Interviewer: How does a binder cover an oily patch ringed by charges? The target is an HTH marR-type domain-containing protein from Sneathiella sp.: MKKQKLILSNFIPYRVSRLDNEISAVFLRMYEPVFKLSVPQWRMLAATHQLQPTTVSGLTQYSAMEKMTVARAITDLERGGLVNRWVDETDRRRTLIKLTGDGEKIYEKISELGLQFEEELLSVLTEEEVKTFNDITSRLVDKIALMRNGSSAIFAQPK

The starting minibinder has 83 residues: SGLLREQRRLFDEARDTIIEAFEADEASPAGRRRGRELVRRAEAVARELERLYPGASPEEKREIEDALTMYLFIKFGYKVFLA

In silico complex, binder last:
Amino acid sequence: MKKQKLILSNFIPYRVSRLDNEISAVFLRMYEPVFKLSVPQWRMLAATHQLQPTTVSGLTQYSAMEKMTVARAITDLERGGLVNRWVDETDRRRTLIKLTGDGEKIYEKISELGLQFEEELLSVLTEEEVKTFNDITSRLVDKIALMRNGSSAIFAQPK
Amino acid sequence: SGLLREQRRLFDEARDTIIEAFEADEASPAGRRRGRELVRRAEAVARELERLYPGASPEEKREIEDALTMYLFIKFGYKVFLA
């Protein structure tokens, strides 16, 4: 293979990052006017709904987001009355997190907006293209996991 | 342009209607009728903005893009809060 220059607009990691930023920016405009939540706050509301009862560490691991960003978003949600925190009776060094009733109501409304938004976003793709996108992204996630662990058979095996 | 000012007024009315429905925890028959009318008007404005977009200045293109995003808010918000 010939040596290639990195062209940022063709560099897959950059393309993925830019797509996520653009999608998140448009989706923010669907819920922020009503609920005044930021992107990190919405993400932590959704992750808490999925994992509750959970911890900041659990949310960080689940979301692959930066820990201080997660912690700040949870603090903001607590100030807004959308999550509660309490000490874990089985391990008093842990603080557990759960949505309040208001948090659940807001989560449900934003998730409904999210389904409408996703339908509109995907309308430019066929069902097969969506399936292929899901397959490709899953394979890349699996490959990164192998590279992170240094256990890839490709790196360890002679040809 | 005057069309973009019309869109802004329509968006503000639509946002207020959606917030009122959320705060009331239900949509009234009158609220549903108002929402249908707002969506119909918003769609007409959005179609005209799409027509104007190719010939618009760079600044006008940014304004049209913002307005078309607001149309999606109106469309989705009606379905979620008022339908």

Designer: The target's helices present nonpolar M30, P33, V34, F35 and L113 beside charged R29, K105, K109 and E120, which are costly to bury unpaired. Every structure here is computed rather than measured, as is each verdict on whether binding rises, falls or holds.

Interviewer: The first step is M70I, F73Y and V80I, in binder helix 3.

Designer: On the target, M70 grazes R29, F73 covers M30, P33 and V34, and V80 meets E112 and L113. The swaps are predicted to be very damaging. No reliable pose emerges to explain why.

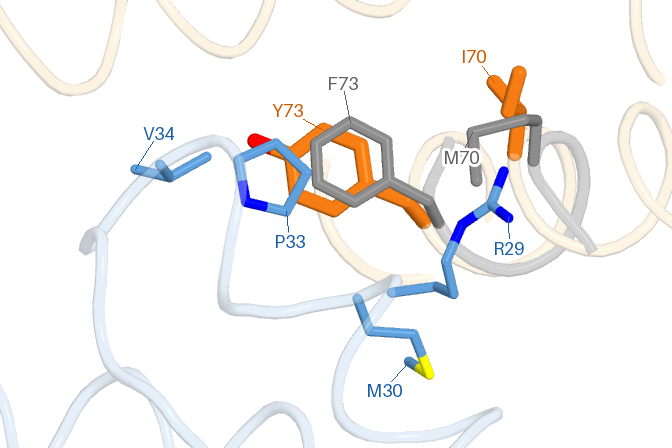
F73Y and M70I near target R29, M30, P33 and V34, with old side chains gray, new ones orange and target residues blue. These views use one predicted model apiece and draw its polar contacts as dashes; the text goes by what most predictions agree on, which may be fewer bonds.

Interviewer: What about D25G with V80R?

Designer: D25, in a loop, pairs with target K105; V80 touches target E112 and L113. The predicted effect is negative. Glycine loses the salt bridge, and R80 trades target L113 for Q116. Either could contribute.

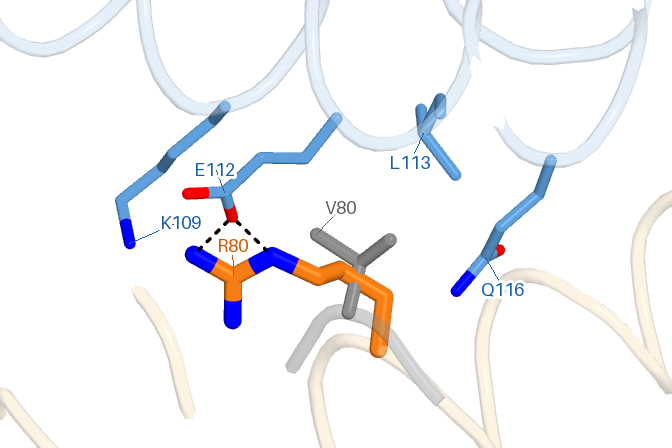
V80R beside target E112, L113 and Q116.

Interviewer: And F73Y with K75F?

Designer: F73 covers target M30, P33 and V34, while K75 pairs with target E120. This is predicted to destabilize the complex greatly. Y73 shifts to target R29 and M30, and F75 finds no steady partner, probably sacrificing both nonpolar cover and charge pairing.

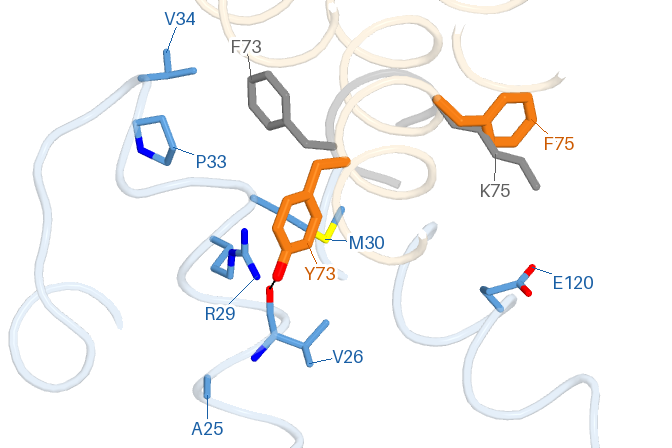
F73Y and K75F with target R29, M30, P33, V34 and E120.

Interviewer: I18A, F22Y and F81D?

Designer: In helix 1, I18 has no steady contact and F22 touches target V34 and F35. In helix 3, F81 rests against target F35, K109 and L113. The predicted effect is strongly negative, with no dependable pose. Aspartate plausibly suits those oily neighbors poorly.

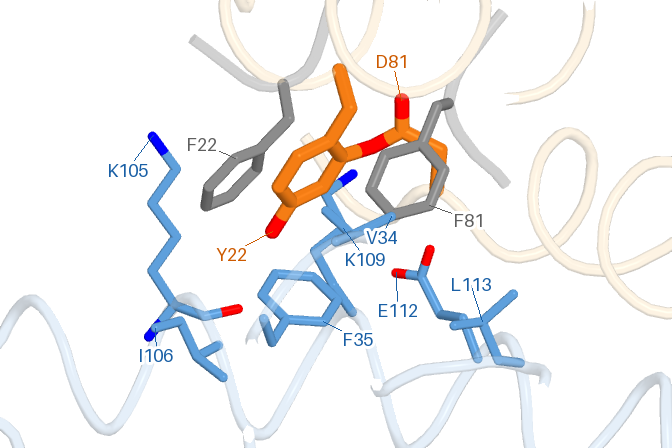
F81D and F22Y, laid onto the earlier design's pose, near target V34, F35, K109 and L113.

Interviewer: F22N, D66Y and T69L?

Designer: F22 touches target V34 and F35. D66 makes a salt bridge and backbone hydrogen bond with target R29, which T69 also touches. The set is predicted to be highly advantageous and becomes the parent sequence. N22 keeps target F35, Y66 has no steady partner, and L69 reaches target V26. Binder F11 and I18 now meet target P33 and V34. Broader nonpolar contact may explain it, though no swap is isolated.

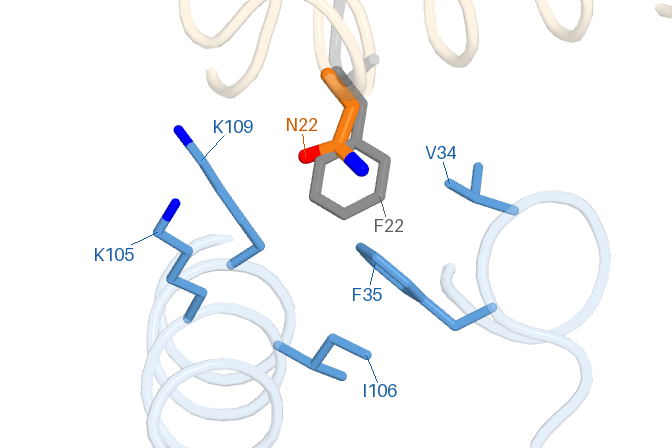
F22N near target V34 and F35.

Interviewer: From there, R15W and L72R?

Designer: R15 lies against target P33, and L72 against target M30. The pair is predicted to be severely damaging. The pose is uncertain, so contacts offer no explanation.

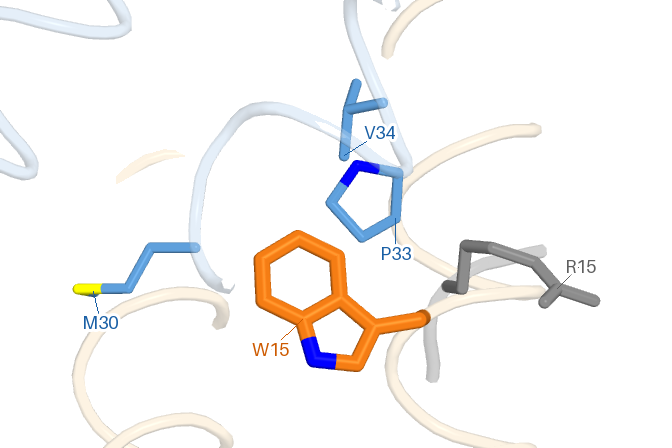
R15W near target M30, P33 and V34.

Interviewer: R15I, L69S and F81D?

Designer: On the target, R15 touches P33, L69 touches V26, and F81 meets F35, K109 and L113. The predicted effect is heavily negative. No trustworthy pose results, perhaps because two nonpolar contacts turn polar.

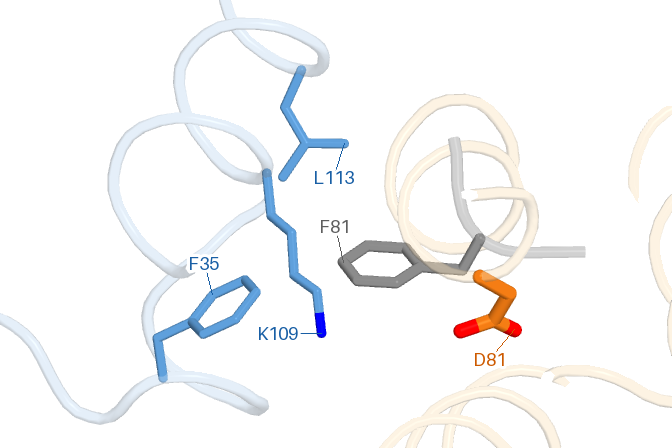
F81D among target F35, K109 and L113.

Interviewer: How about N22W with F76L?

Designer: N22 touches only target F35; F76 spans target M30, Q116, F117 and E120. This is predicted to stabilize the complex and becomes the parent sequence. W22 spreads across target F35, K105, I106 and K109. L76 keeps its partners except E120, which now pairs with binder K79. The broad ring, the new salt bridge or both may help.

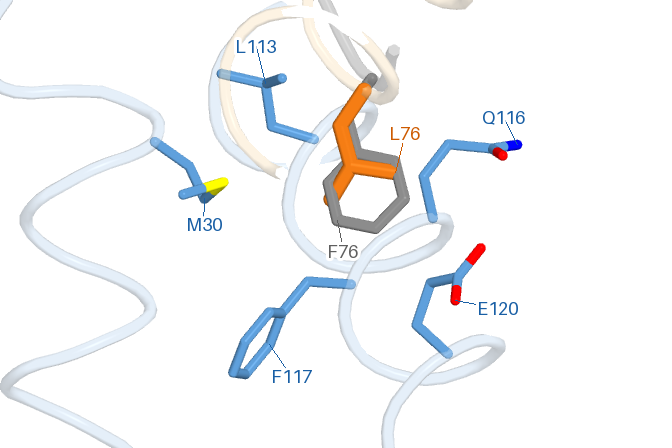
F76L beside target M30, Q116, F117 and E120.

Interviewer: L72R and K79I?

Designer: L72 touches target M30, and K79 pairs with target E120. These are predicted to destabilize the complex sharply. R72 takes up E120, but binder K75 and I79 make no bridge to it, and position 72 leaves M30. One new pairing apparently cannot cover those losses.

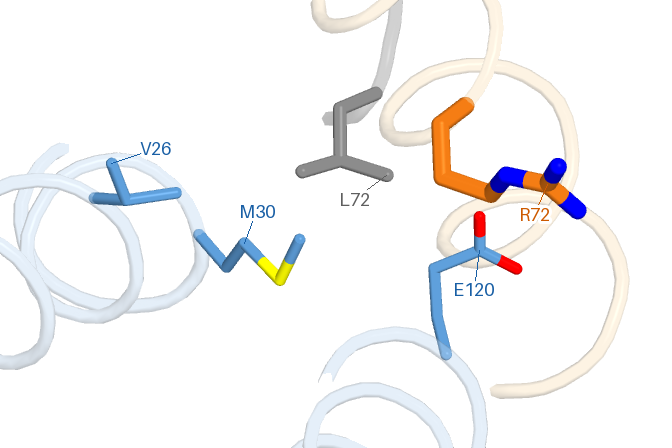
L72R near target V26, M30 and E120.

Interviewer: T17I and W22F?

Designer: T17 has no steady partner; W22 covers target F35, K105, I106 and K109. The swaps are predicted to be tolerated, and the parent sequence stays. F22 keeps all four contacts and adds a backbone hydrogen bond to K105, suggesting a smaller ring suffices.

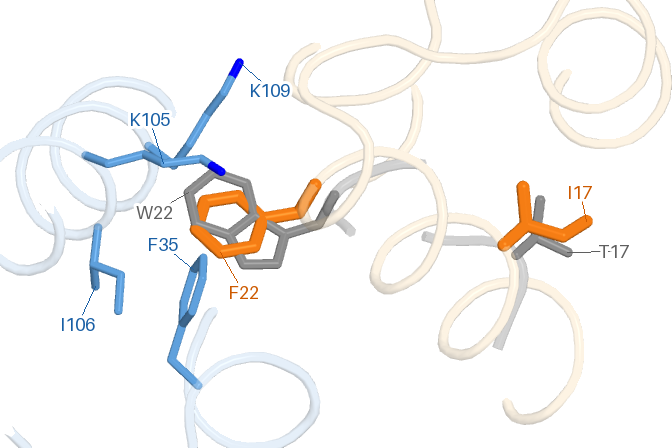
W22F and T17I with target F35, K105, I106 and K109.

Interviewer: I19L and F81R?

Designer: I19 touches target V34; F81 sits against target F35, K109 and L113. The predicted effect is strongly negative. L19 keeps V34, while R81 abandons all three neighbors for a salt bridge with target E112, probably a poor exchange.

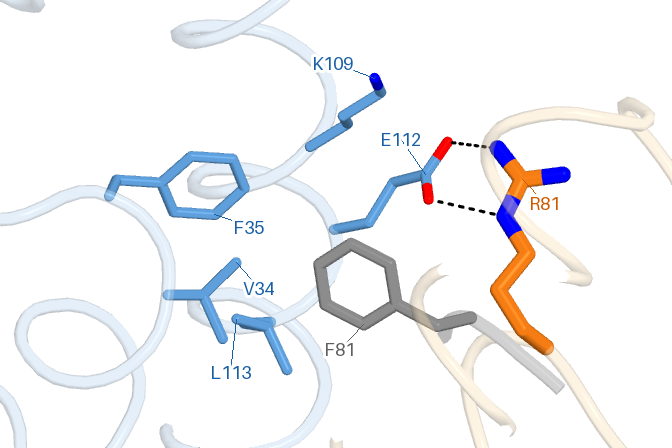
F81R near target F35, K109, E112 and L113.

Interviewer: I18E, F73Y and F81K?

Designer: On the target, I18 meets V34, F73 covers M30, P33 and V34, and F81 adjoins F35, K109 and L113. This step is predicted to be very damaging, leaving no credible pose. Two charges facing oily surface are a possible cause.

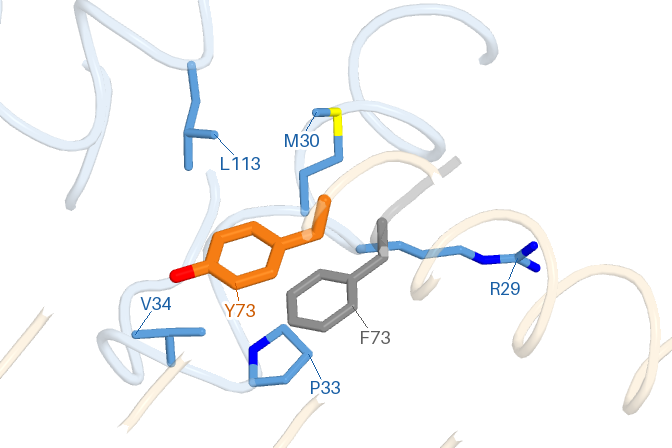
F73Y beside target M30, P33 and V34.

Interviewer: R15M with L72Y?

Designer: R15 contacts target P33, and L72 target M30. They are predicted to destabilize the complex greatly once swapped. M15 keeps P33, but Y72 leaves M30 to touch target E120 and hydrogen-bond to the backbone of target Q116. Binder F11 and F73 lose P33, suggesting the bulkier residue displaces the interface.

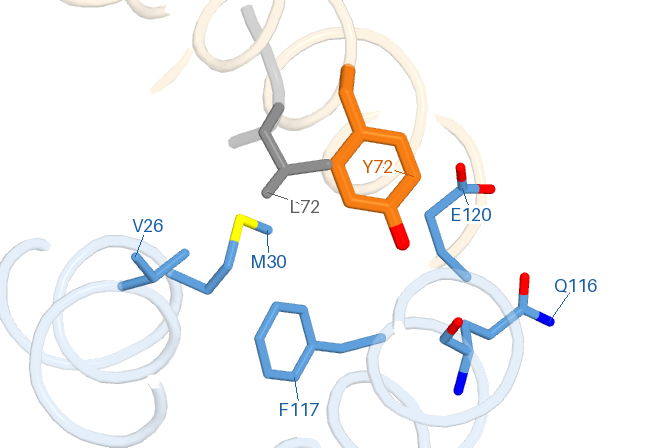
L72Y near target M30, Q116 and E120.

Interviewer: W22F with L72I?

Designer: W22 covers target F35, K105, I106 and K109; L72 touches target M30. The predicted effect is about neutral, so the parent sequence stands. Both replacements keep those partners, likely because their chemistry is similar.

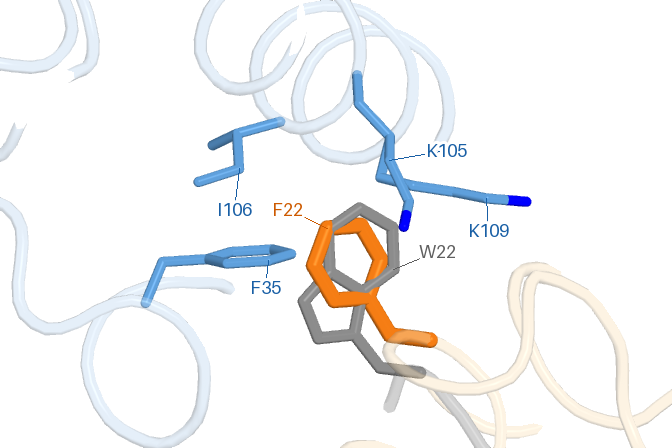
W22F against target F35, K105, I106 and K109.

Interviewer: D25Y and F81L?

Designer: D25 pairs with target K105, and F81 meets target F35, K109 and L113. Together the swaps are predicted to be severely damaging. Without a reliable pose, the lost charge and lost ring both remain suspects.

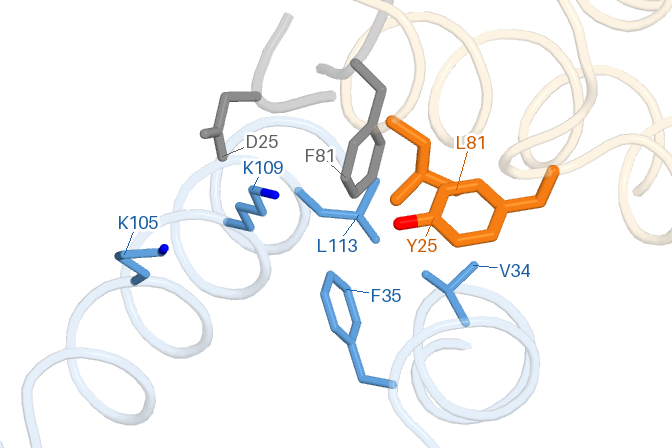
F81L and D25Y with target F35, K105, K109 and L113.

Interviewer: R15Q and F81A?

Designer: R15 rests on target P33, and F81 on target F35, K109 and L113. A large negative effect is predicted. Q15 keeps P33 and hydrogen-bonds to its backbone, but A81 holds nothing steadily. Alanine is probably too short.

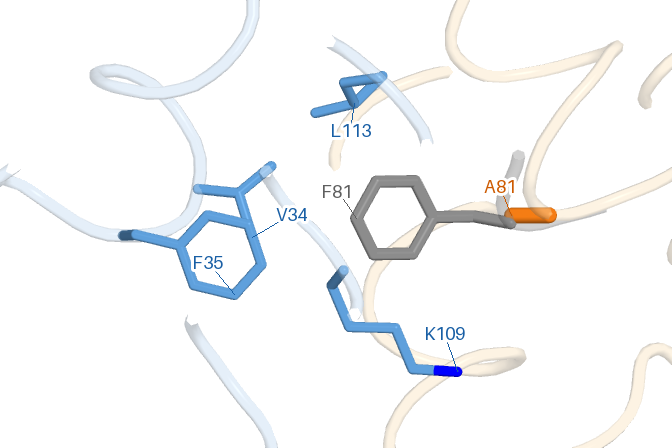
F81A near target F35, K109 and L113.

Interviewer: I18V and L69F?

Designer: I18 touches target V34; L69 touches target V26 and R29. This is predicted to destabilize the complex substantially. V18 keeps V34, but F69 moves from V26 to target M30, which binder L76 loses, and binder K79 loses its salt bridge. The ring may crowd its neighbors.

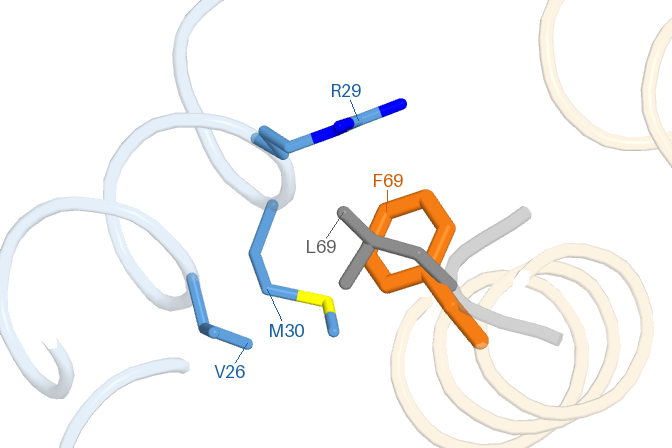
L69F beside target V26, R29 and M30.

Interviewer: Which design comes out best overall?

Designer: The one carrying F22W, D66Y, T69L and F76L, predicted to bind far better than the start: SGLLREQRRLFDEARDTIIEAWEADEASPAGRRRGRELVRRAEAVARELERLYPGASPEEKREIEYALLMYLFIKLGYKVFLA

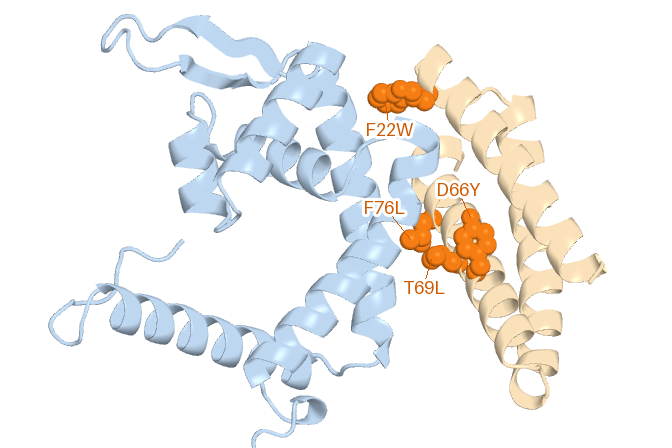
The final complex, target pale blue and binder pale orange, with side chains that differ from the start as orange spheres.

Interviewer: What does this target want from a binder?

Designer: The predictions favor broad nonpolar cover with paired charges at its edge, though the swaps come in groups, so individual roles are inferred. They favor phenylalanine at binder 81, against target F35, K109 and L113, and at 73, over target M30, P33 and V34. Binder 22 takes tryptophan or phenylalanine, 69 and 76 suit leucine, and 72 takes leucine or isoleucine, while binder I18 and I19 cover target V34. At the rim, binder D25 pairs with target K105, and binder K75 and K79 with target E120.

They disfavor designs with charged or smaller residues at 81, tyrosine at 73, arginine or tyrosine at 72, and serine or phenylalanine at 69, as well as those that give up the K105 or E120 salt bridges.